The target is a GNAT family acetyltransferase from Bacillota.

Target sequence: MEDNMESIHESKNKFYIGVNEDEPIGLLNYHIEKDNLVIEHVYVTKALRGQELGVKLVERAVTYARENKLKIISNCSYADKVLTENNVYQDVL

Starting minibinder sequence: NLKFLEKLIKKTLNNGLKMEDLEEFKEEVKKKGKPTLGAKLLLIRVGNRIARRYKKSKDEKEREELRSKFKMLMGDFFPEPEEDFEDMASQ

This is the structural model for those sequences.
């Protein structure tokens, strides 16, 4: 319980923030297609507006893609904006 | 202090989300004025449990009570508690 609620956890085809994957305060869903990590959806609870949790979730997906030699395709406008507004992610785009 | 709030949350979550437990937790959070991020996360955890129970319930009286509990708990700390409820209950 006191283990970091702000930590990003990995489960099958998702990254989530929260005490367990059934009660997330933040969530990124993805799937792998060939050599691509395809981001489907990013959710952050509205109650925590302004904490940049969505950016942290996208960055976790970038870390995963780098570790697994994948490129990222985004089917989510929020994630696409995060990835394209900053040149540091060019290596996975 | 955060440890005491965590103790109250365990009681609340284990005792079926009774209004009296929620009120005790709410009042303890209010003692310190504006809640810290840690306290907000604990509030959100309890709010999510209320919303999850609401989503699973087929008893309209229980659903009404859960919505009322959510508003009572969250409304003093978050500016749009109805939006937050609909958001949490849709997940």

Every structure and outcome here is a computed prediction, and none has been measured experimentally.

What happens when the binder takes the swap Glu6 to Arg?

Result: Predicted affinity is higher, and this mutant becomes the incumbent, the design that the next mutant is built on and compared with. The glutamate lies against target Glu2, whereas the arginine has no lasting partner. The gain probably comes from removing a negative charge beside the target's acidic N-terminus.

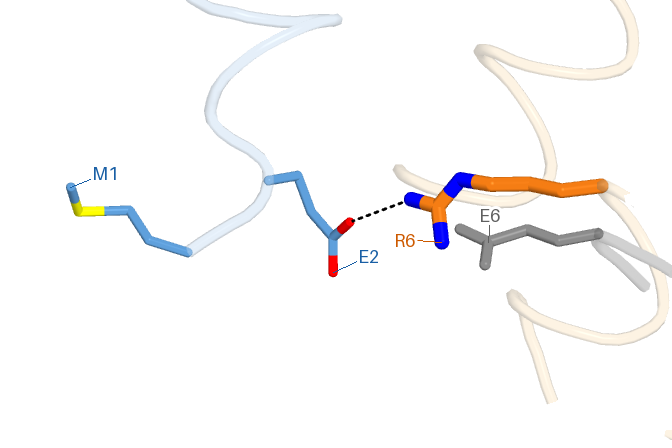
Glu6 to Arg, with the old side chain in gray, the new one in orange, and target Met1 and Glu2 in blue. Here and below, any dashes link polar atoms that lie close in one sampled model; the text goes by what most predictions agree on, which may be fewer bonds.

How does the binder fare with Asp87 to Glu, in helix 5?

Result: Predicted binding is greatly reduced, so Asp87 stays. The aspartate hydrogen-bonds to target Tyr43 and the backbone of target Lys46, resting against both residues. An extra methylene may spoil that geometry, but the mutant cannot be placed reliably on the target, so its contacts are unknown.

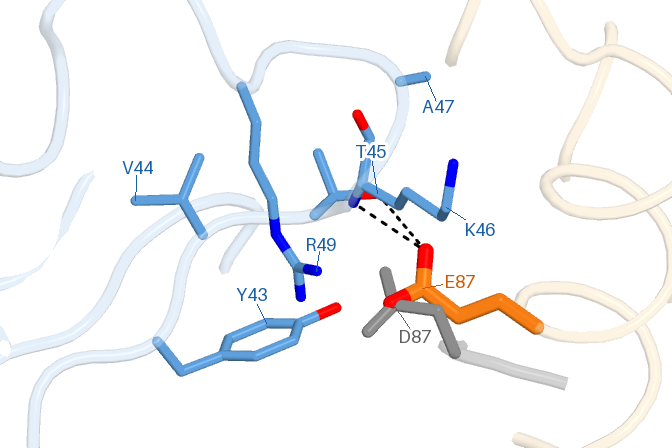
Asp87 to Glu, with target Tyr43, Thr45, Lys46 and Arg49.

What does Arg45 to Ile do in the binder's helix 3?

Result: The mutant is a far better predicted binder and takes over as the incumbent. Arginine contacts target Met5 and Val19; isoleucine keeps Met5 and reaches target Gly18 and Ile25. A branched hydrocarbon likely suits this nonpolar patch better than a charged group. Binder Arg6 also gains a hydrogen bond to target Asn4 and a salt bridge to target Glu6, while binder Ile9 replaces Leu41 against target Met5.

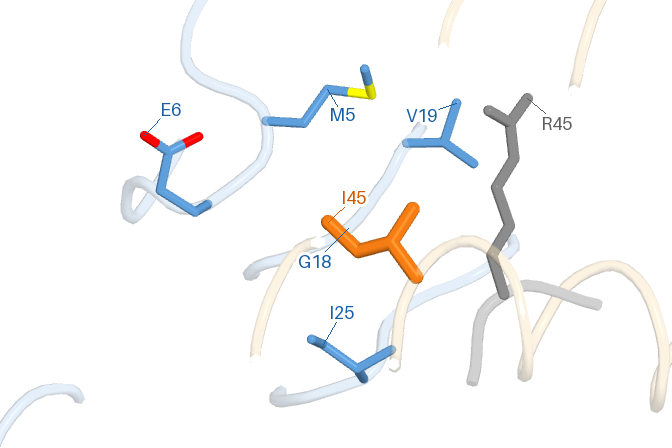
Arg45 to Ile among target Met5, Gly18, Val19 and Ile25.

What follows from Asn48 to Gln, a turn further along that helix?

Result: The swap is predicted to impair binding and is dropped. Asparagine hydrogen-bonds to the backbone of target Glu23 and leans on target Ile25. Glutamine bonds to the backbone of target Pro24 instead and leaves Ile25, suggesting that the shorter amide fits better.

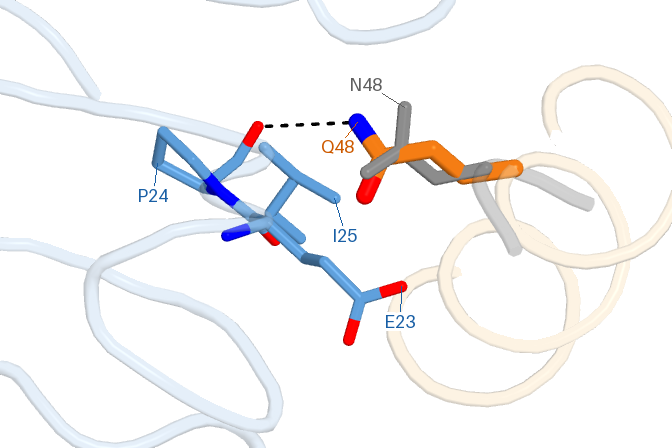
Asn48 to Gln beside target Glu23, Pro24 and Ile25.

How does Leu42 to Phe, also in binder helix 3, compare?

Result: It underperforms in silico, and leucine remains. The side chain's contact shifts from target Glu6 to Met5, and binder Arg6 loses its hydrogen bond to target Asn4. The larger ring may disturb the seating of the target's N-terminal loop.

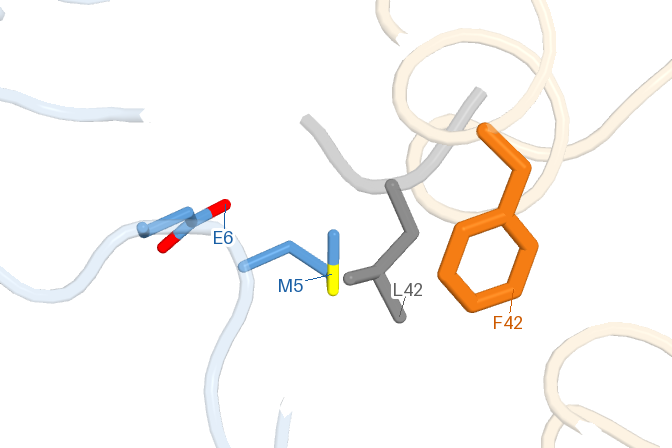
Leu42 to Phe with target Met5 and Glu6.

What is the effect of Arg52 to Trp in the same helix?

Result: Predicted affinity is lower, so the incumbent stands. Both side chains touch target Glu23, but only arginine hydrogen-bonds to the backbone of target Asp22, and its charge probably suits this acidic loop. Binder Arg6 and Ile9 also lose their respective links to target Asn4 and Met5.

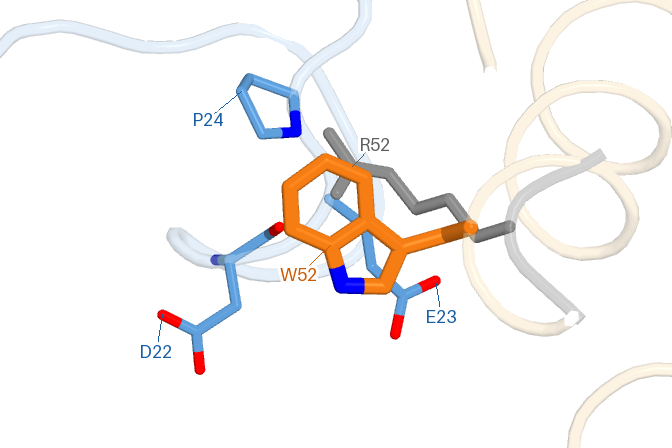
Arg52 to Trp near target Asp22, Glu23 and Pro24.

What comes of Leu13 to Lys in the binder's helix 1?

Result: This mutant is a poorer predicted binder and is set aside. Leucine sits against target Val19, while lysine only grazes target Asn20 and Glu23. Despite new contacts elsewhere, binder Ile9 and Ile45 come off target Met5, and binder Arg6 loses its salt bridge. A charge here seems to unsettle the nonpolar cluster.

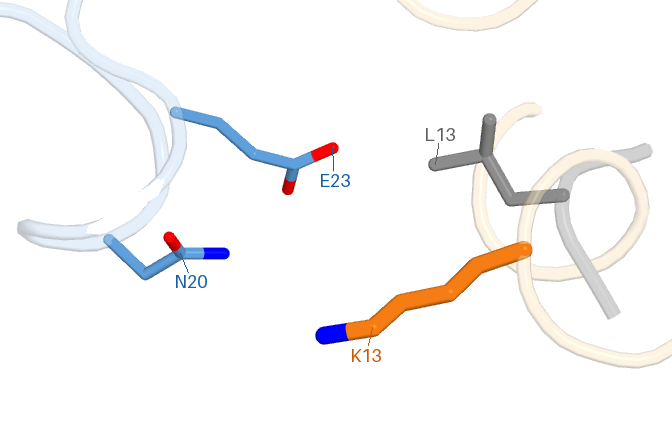
Leu13 to Lys near target Asn20 and Glu23, with the old binder laid onto the new pose.

What about Arg53 to Lys, in binder helix 3?

Result: Predicted binding is essentially unchanged, and Arg53 is retained. Neither side chain holds a contact with the target, and the charge is conserved, which may be why the swap matters so little.

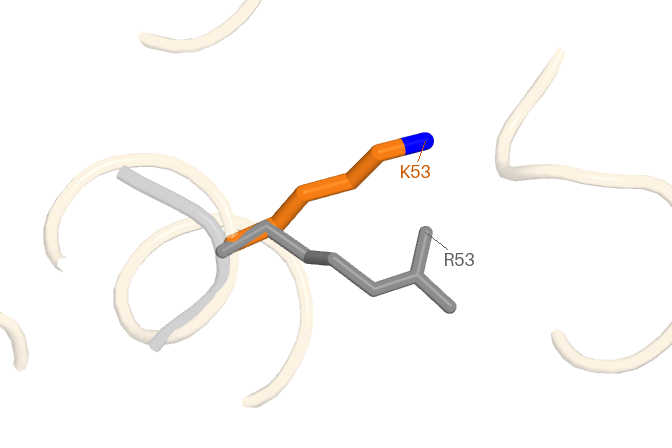
Arg53 to Lys, with no target residue close enough to draw.

How do Phe78 to Met and Gln91 to Met, both in binder loops, work together?

Result: The mutant is about level with the incumbent in silico, and neither swap is kept. Met78 only brushes target Ala47, which phenylalanine rests against, and Met91 preserves glutamine's contact with target Tyr43. Added contacts from binder Arg6 and Leu42 could offset a loss, but the effects cannot be separated.

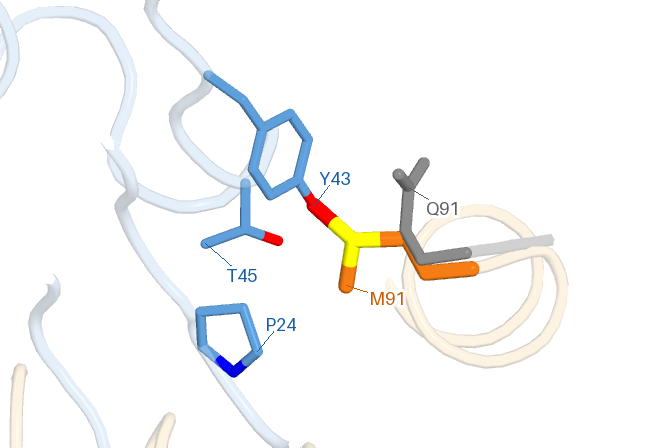
Gln91 to Met with target Pro24, Tyr43 and Thr45.

What does the binder make of Asp84 to Glu in helix 5?

Result: Predicted affinity is about the same, so aspartate stays. Glutamate keeps the contact with target Ala47, hydrogen-bonds to its backbone and reaches target Lys46. Binder Asp87, however, loses a hydrogen bond to target Thr45, so gains and losses may cancel.

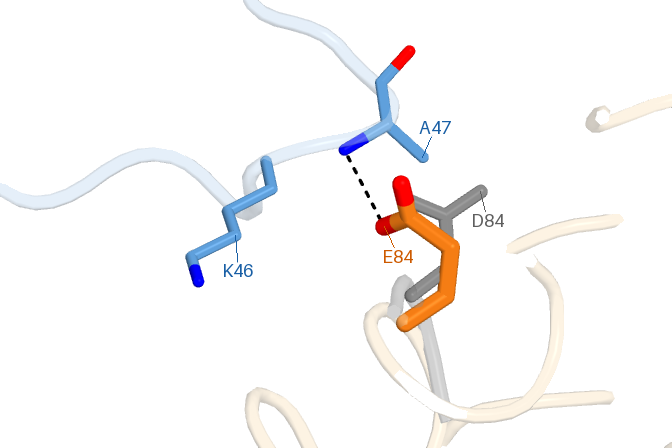
Asp84 to Glu beside target Lys46 and Ala47.

What happens with Arg49 to Thr in binder helix 3, plus Gln91 to Trp at the C-terminus?

Result: Predicted affinity is much lower, and both swaps are discarded. The arginine's salt bridge to target Glu23 disappears, leaving threonine just within reach of target Val19 and Glu23. Tryptophan hydrogen-bonds to target Tyr43, glutamine's partner, and spreads onto target Pro24, Ile25 and Thr45. The lost salt bridge is a plausible cause, though the bulky ring may also contribute.

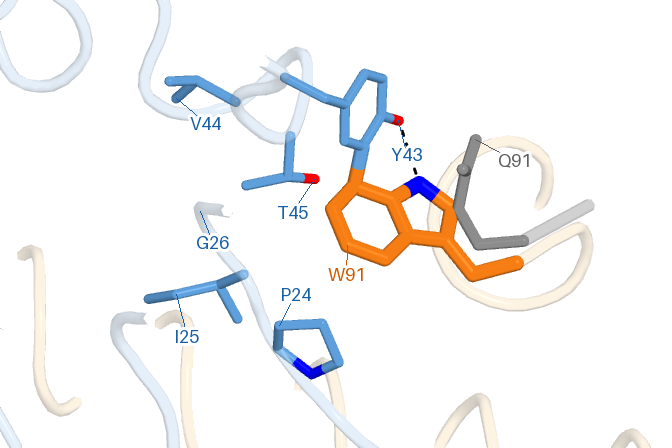
Gln91 to Trp among target Pro24, Ile25, Tyr43 and Thr45.

How does Ile9 to Phe play out in binder helix 1?

Result: Predicted binding is reduced, and the incumbent holds. Isoleucine touches target Met5, and the ring adds target Met1 and Val19. Yet binder Arg6 loses both its hydrogen bond to target Asn4 and its salt bridge to target Glu6, so the extra bulk may cost more than it supplies.

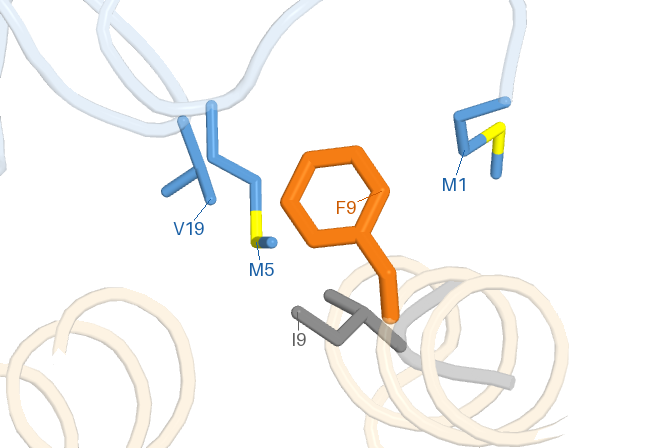
Ile9 to Phe with target Met1, Met5 and Val19.

What does Ile44 to Ala bring to binder helix 3?

Result: The mutant outperforms the incumbent in silico and replaces it. Alanine still meets target Ile25 and Leu48 but gives up target Ala47, while binder Met88 now reaches target Thr45. A smaller side chain may let helix 5 settle against this target loop.

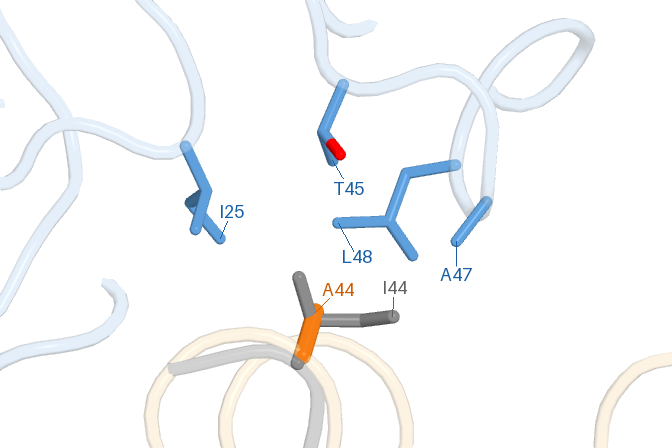
Ile44 to Ala near target Ile25, Thr45, Ala47 and Leu48.

And Met88 to Leu, in binder helix 5?

Result: Predicted binding hardly changes, and methionine is kept. Methionine rests on target Thr45, whereas leucine merely skims that residue and target Tyr43. Binder Asp84 also loses a hydrogen bond to the backbone of target Ala47, so these contacts appear to count for little.

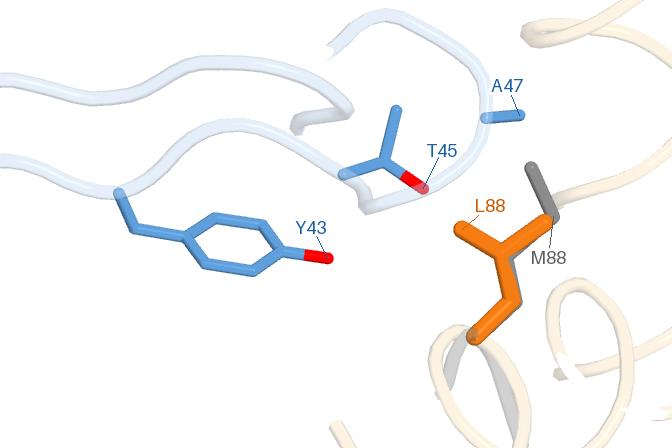
Met88 to Leu with target Tyr43, Thr45 and Ala47.

How does the binder respond to Arg6 to Leu in helix 1 with Leu41 to Ile in helix 3?

Result: The mutant is a comparable predicted binder and is not carried forward. Leu6 trades arginine's polar bonds with target Asn4 and Glu6 for contact with target Met5. Ile41, like leucine, touches target Glu6 and Leu53. New nonpolar contacts, including binder Leu13 on target Met5, may compensate for the missing bonds.

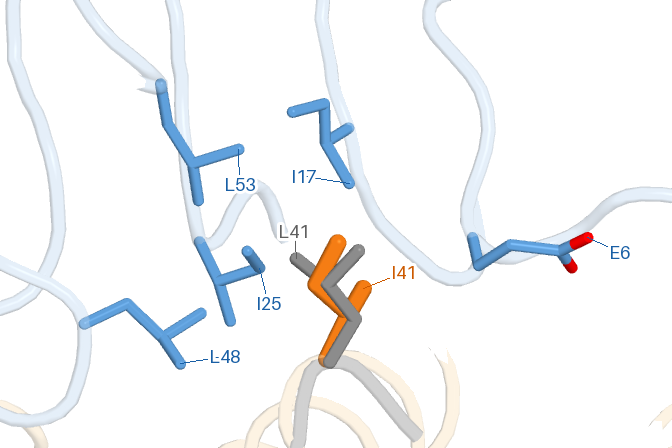
Leu41 to Ile among target Glu6, Ile17, Ile25, Leu48 and Leu53.

What if Leu41 to Ile is paired with Ile9 to Val in binder helix 1?

Result: The pair is predicted to improve binding, and both swaps enter the incumbent. Val9 keeps the contact with target Met5, and Ile41 adds target Leu48 to Glu6 and Leu53. Binder Lys10 and Leu13 gain target Met1, and binder Leu2 gains target Glu6, although binder Ala44 leaves target Ile25. Helix 1 may now fit the target's N-terminus more closely, but neither swap is tested alone.

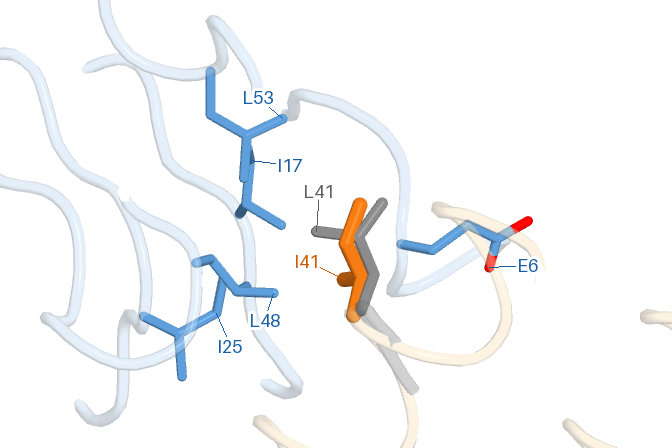
Leu41 to Ile in the Val9 mutant, with target Glu6, Leu48 and Leu53.

What is the outcome of Lys10 to Gly in binder helix 1 with Gly38 to Gln in helix 3?

Result: Predicted affinity stays roughly where it is, and neither swap is adopted. Glycine gives up lysine's contacts with target Met1 and Met5 and scarcely reaches target Glu2. Gln38 makes fuller contact with target Glu6 than Gly38 does, perhaps balancing the loss.

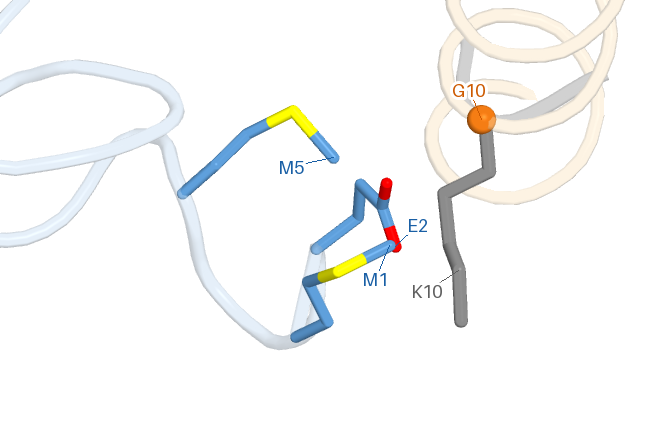
Lys10 to Gly near target Met1, Glu2 and Met5.

Where does Leu13 to His in binder helix 1, with Glu83 to Asp in helix 5, lead?

Result: The mutant underperforms in silico, leaving the incumbent in place. Histidine finds no stable partner where leucine touches target Met1 and Val19, and binder Arg6 lets go of target Asn4. Either acid at position 83 contacts target Lys46. Position 13 is the likelier cause, given the earlier lysine mutant, but this pair does not isolate it.

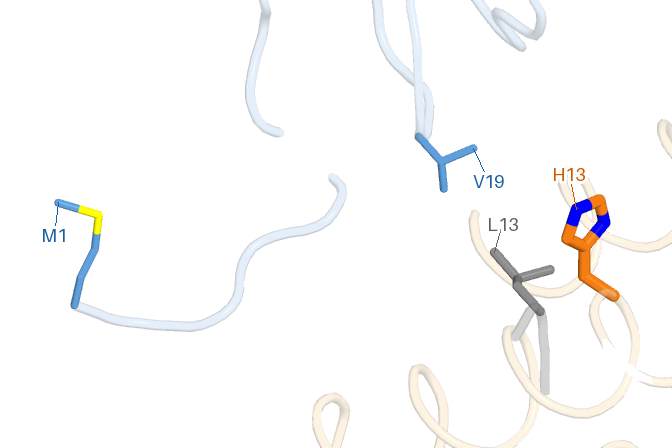
Leu13 to His with target Met1 and Val19.

What do Leu42 to Ser and Asn48 to Ile do together in binder helix 3?

Result: Predicted binding is reduced, and both are dropped. Serine keeps only a trace of leucine's contact with target Met5. Isoleucine lies against target Glu23 and Ile25 but cannot make asparagine's hydrogen bond to the Glu23 backbone. Binder Arg6 also loses its polar bonds, and any of these losses could contribute.

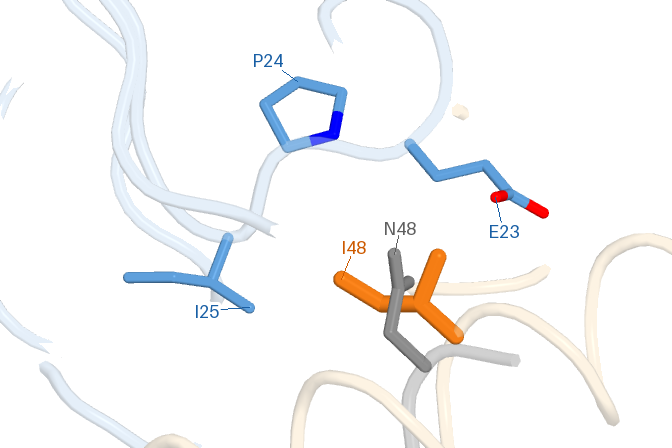
Asn48 to Ile beside target Glu23, Pro24 and Ile25.

The best design overall carries Glu6 to Arg, Ile9 to Val, Leu41 to Ile, Ile44 to Ala and Arg45 to Ile. It is a far better predicted binder than the start, and its interface is modelled with confidence.

Final sequence: NLKFLRKLVKKTLNNGLKMEDLEEFKEEVKKKGKPTLGAKILLAIVGNRIARRYKKSKDEKEREELRSKFKMLMGDFFPEPEEDFEDMASQ

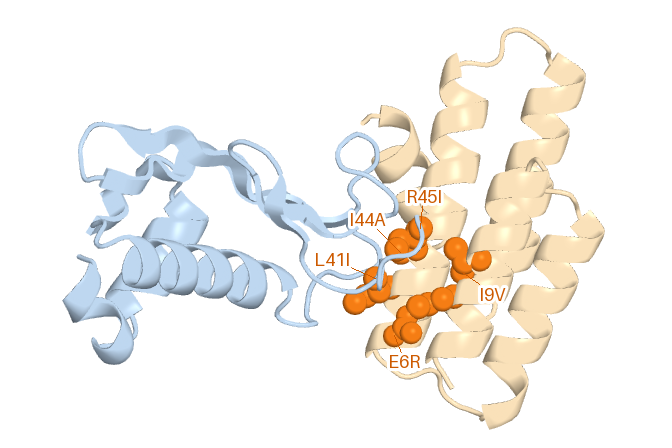
The final complex, with the target in pale blue, the binder in pale orange, and side chains that differ from the start as orange spheres.

What does this target want from a binder?

The predictions favor aliphatic side chains facing target Met1, Met5, Gly18, Val19 and Leu48. Binder Ile45 has the strongest support, followed by a small Ala44, Leu13, Leu42, and Val9 with Ile41 as a pair. Binder position 6, beside the target's acidic N-terminus, does better with arginine than glutamate, and leucine is tolerated there alongside Ile41.

Around that core, they favor closely fitted polar groups. Binder Asn48, Arg49 and Arg52 engage target Asp22 and Glu23 through backbone hydrogen bonds and a salt bridge. The binder's short Asp87 hydrogen-bonds to target Tyr43, Thr45 and the Lys46 backbone, and pairs with target Arg49. Binder positions 53, 84 and 88 accept the conservative swaps tried.

The predictions argue against aromatic rings at binder positions 9, 42 and 52, lysine at 13, the combination of Thr49 and Trp91, and lengthening Asn48 or especially Asp87. A side chain that touches more of the target does not necessarily give higher predicted affinity.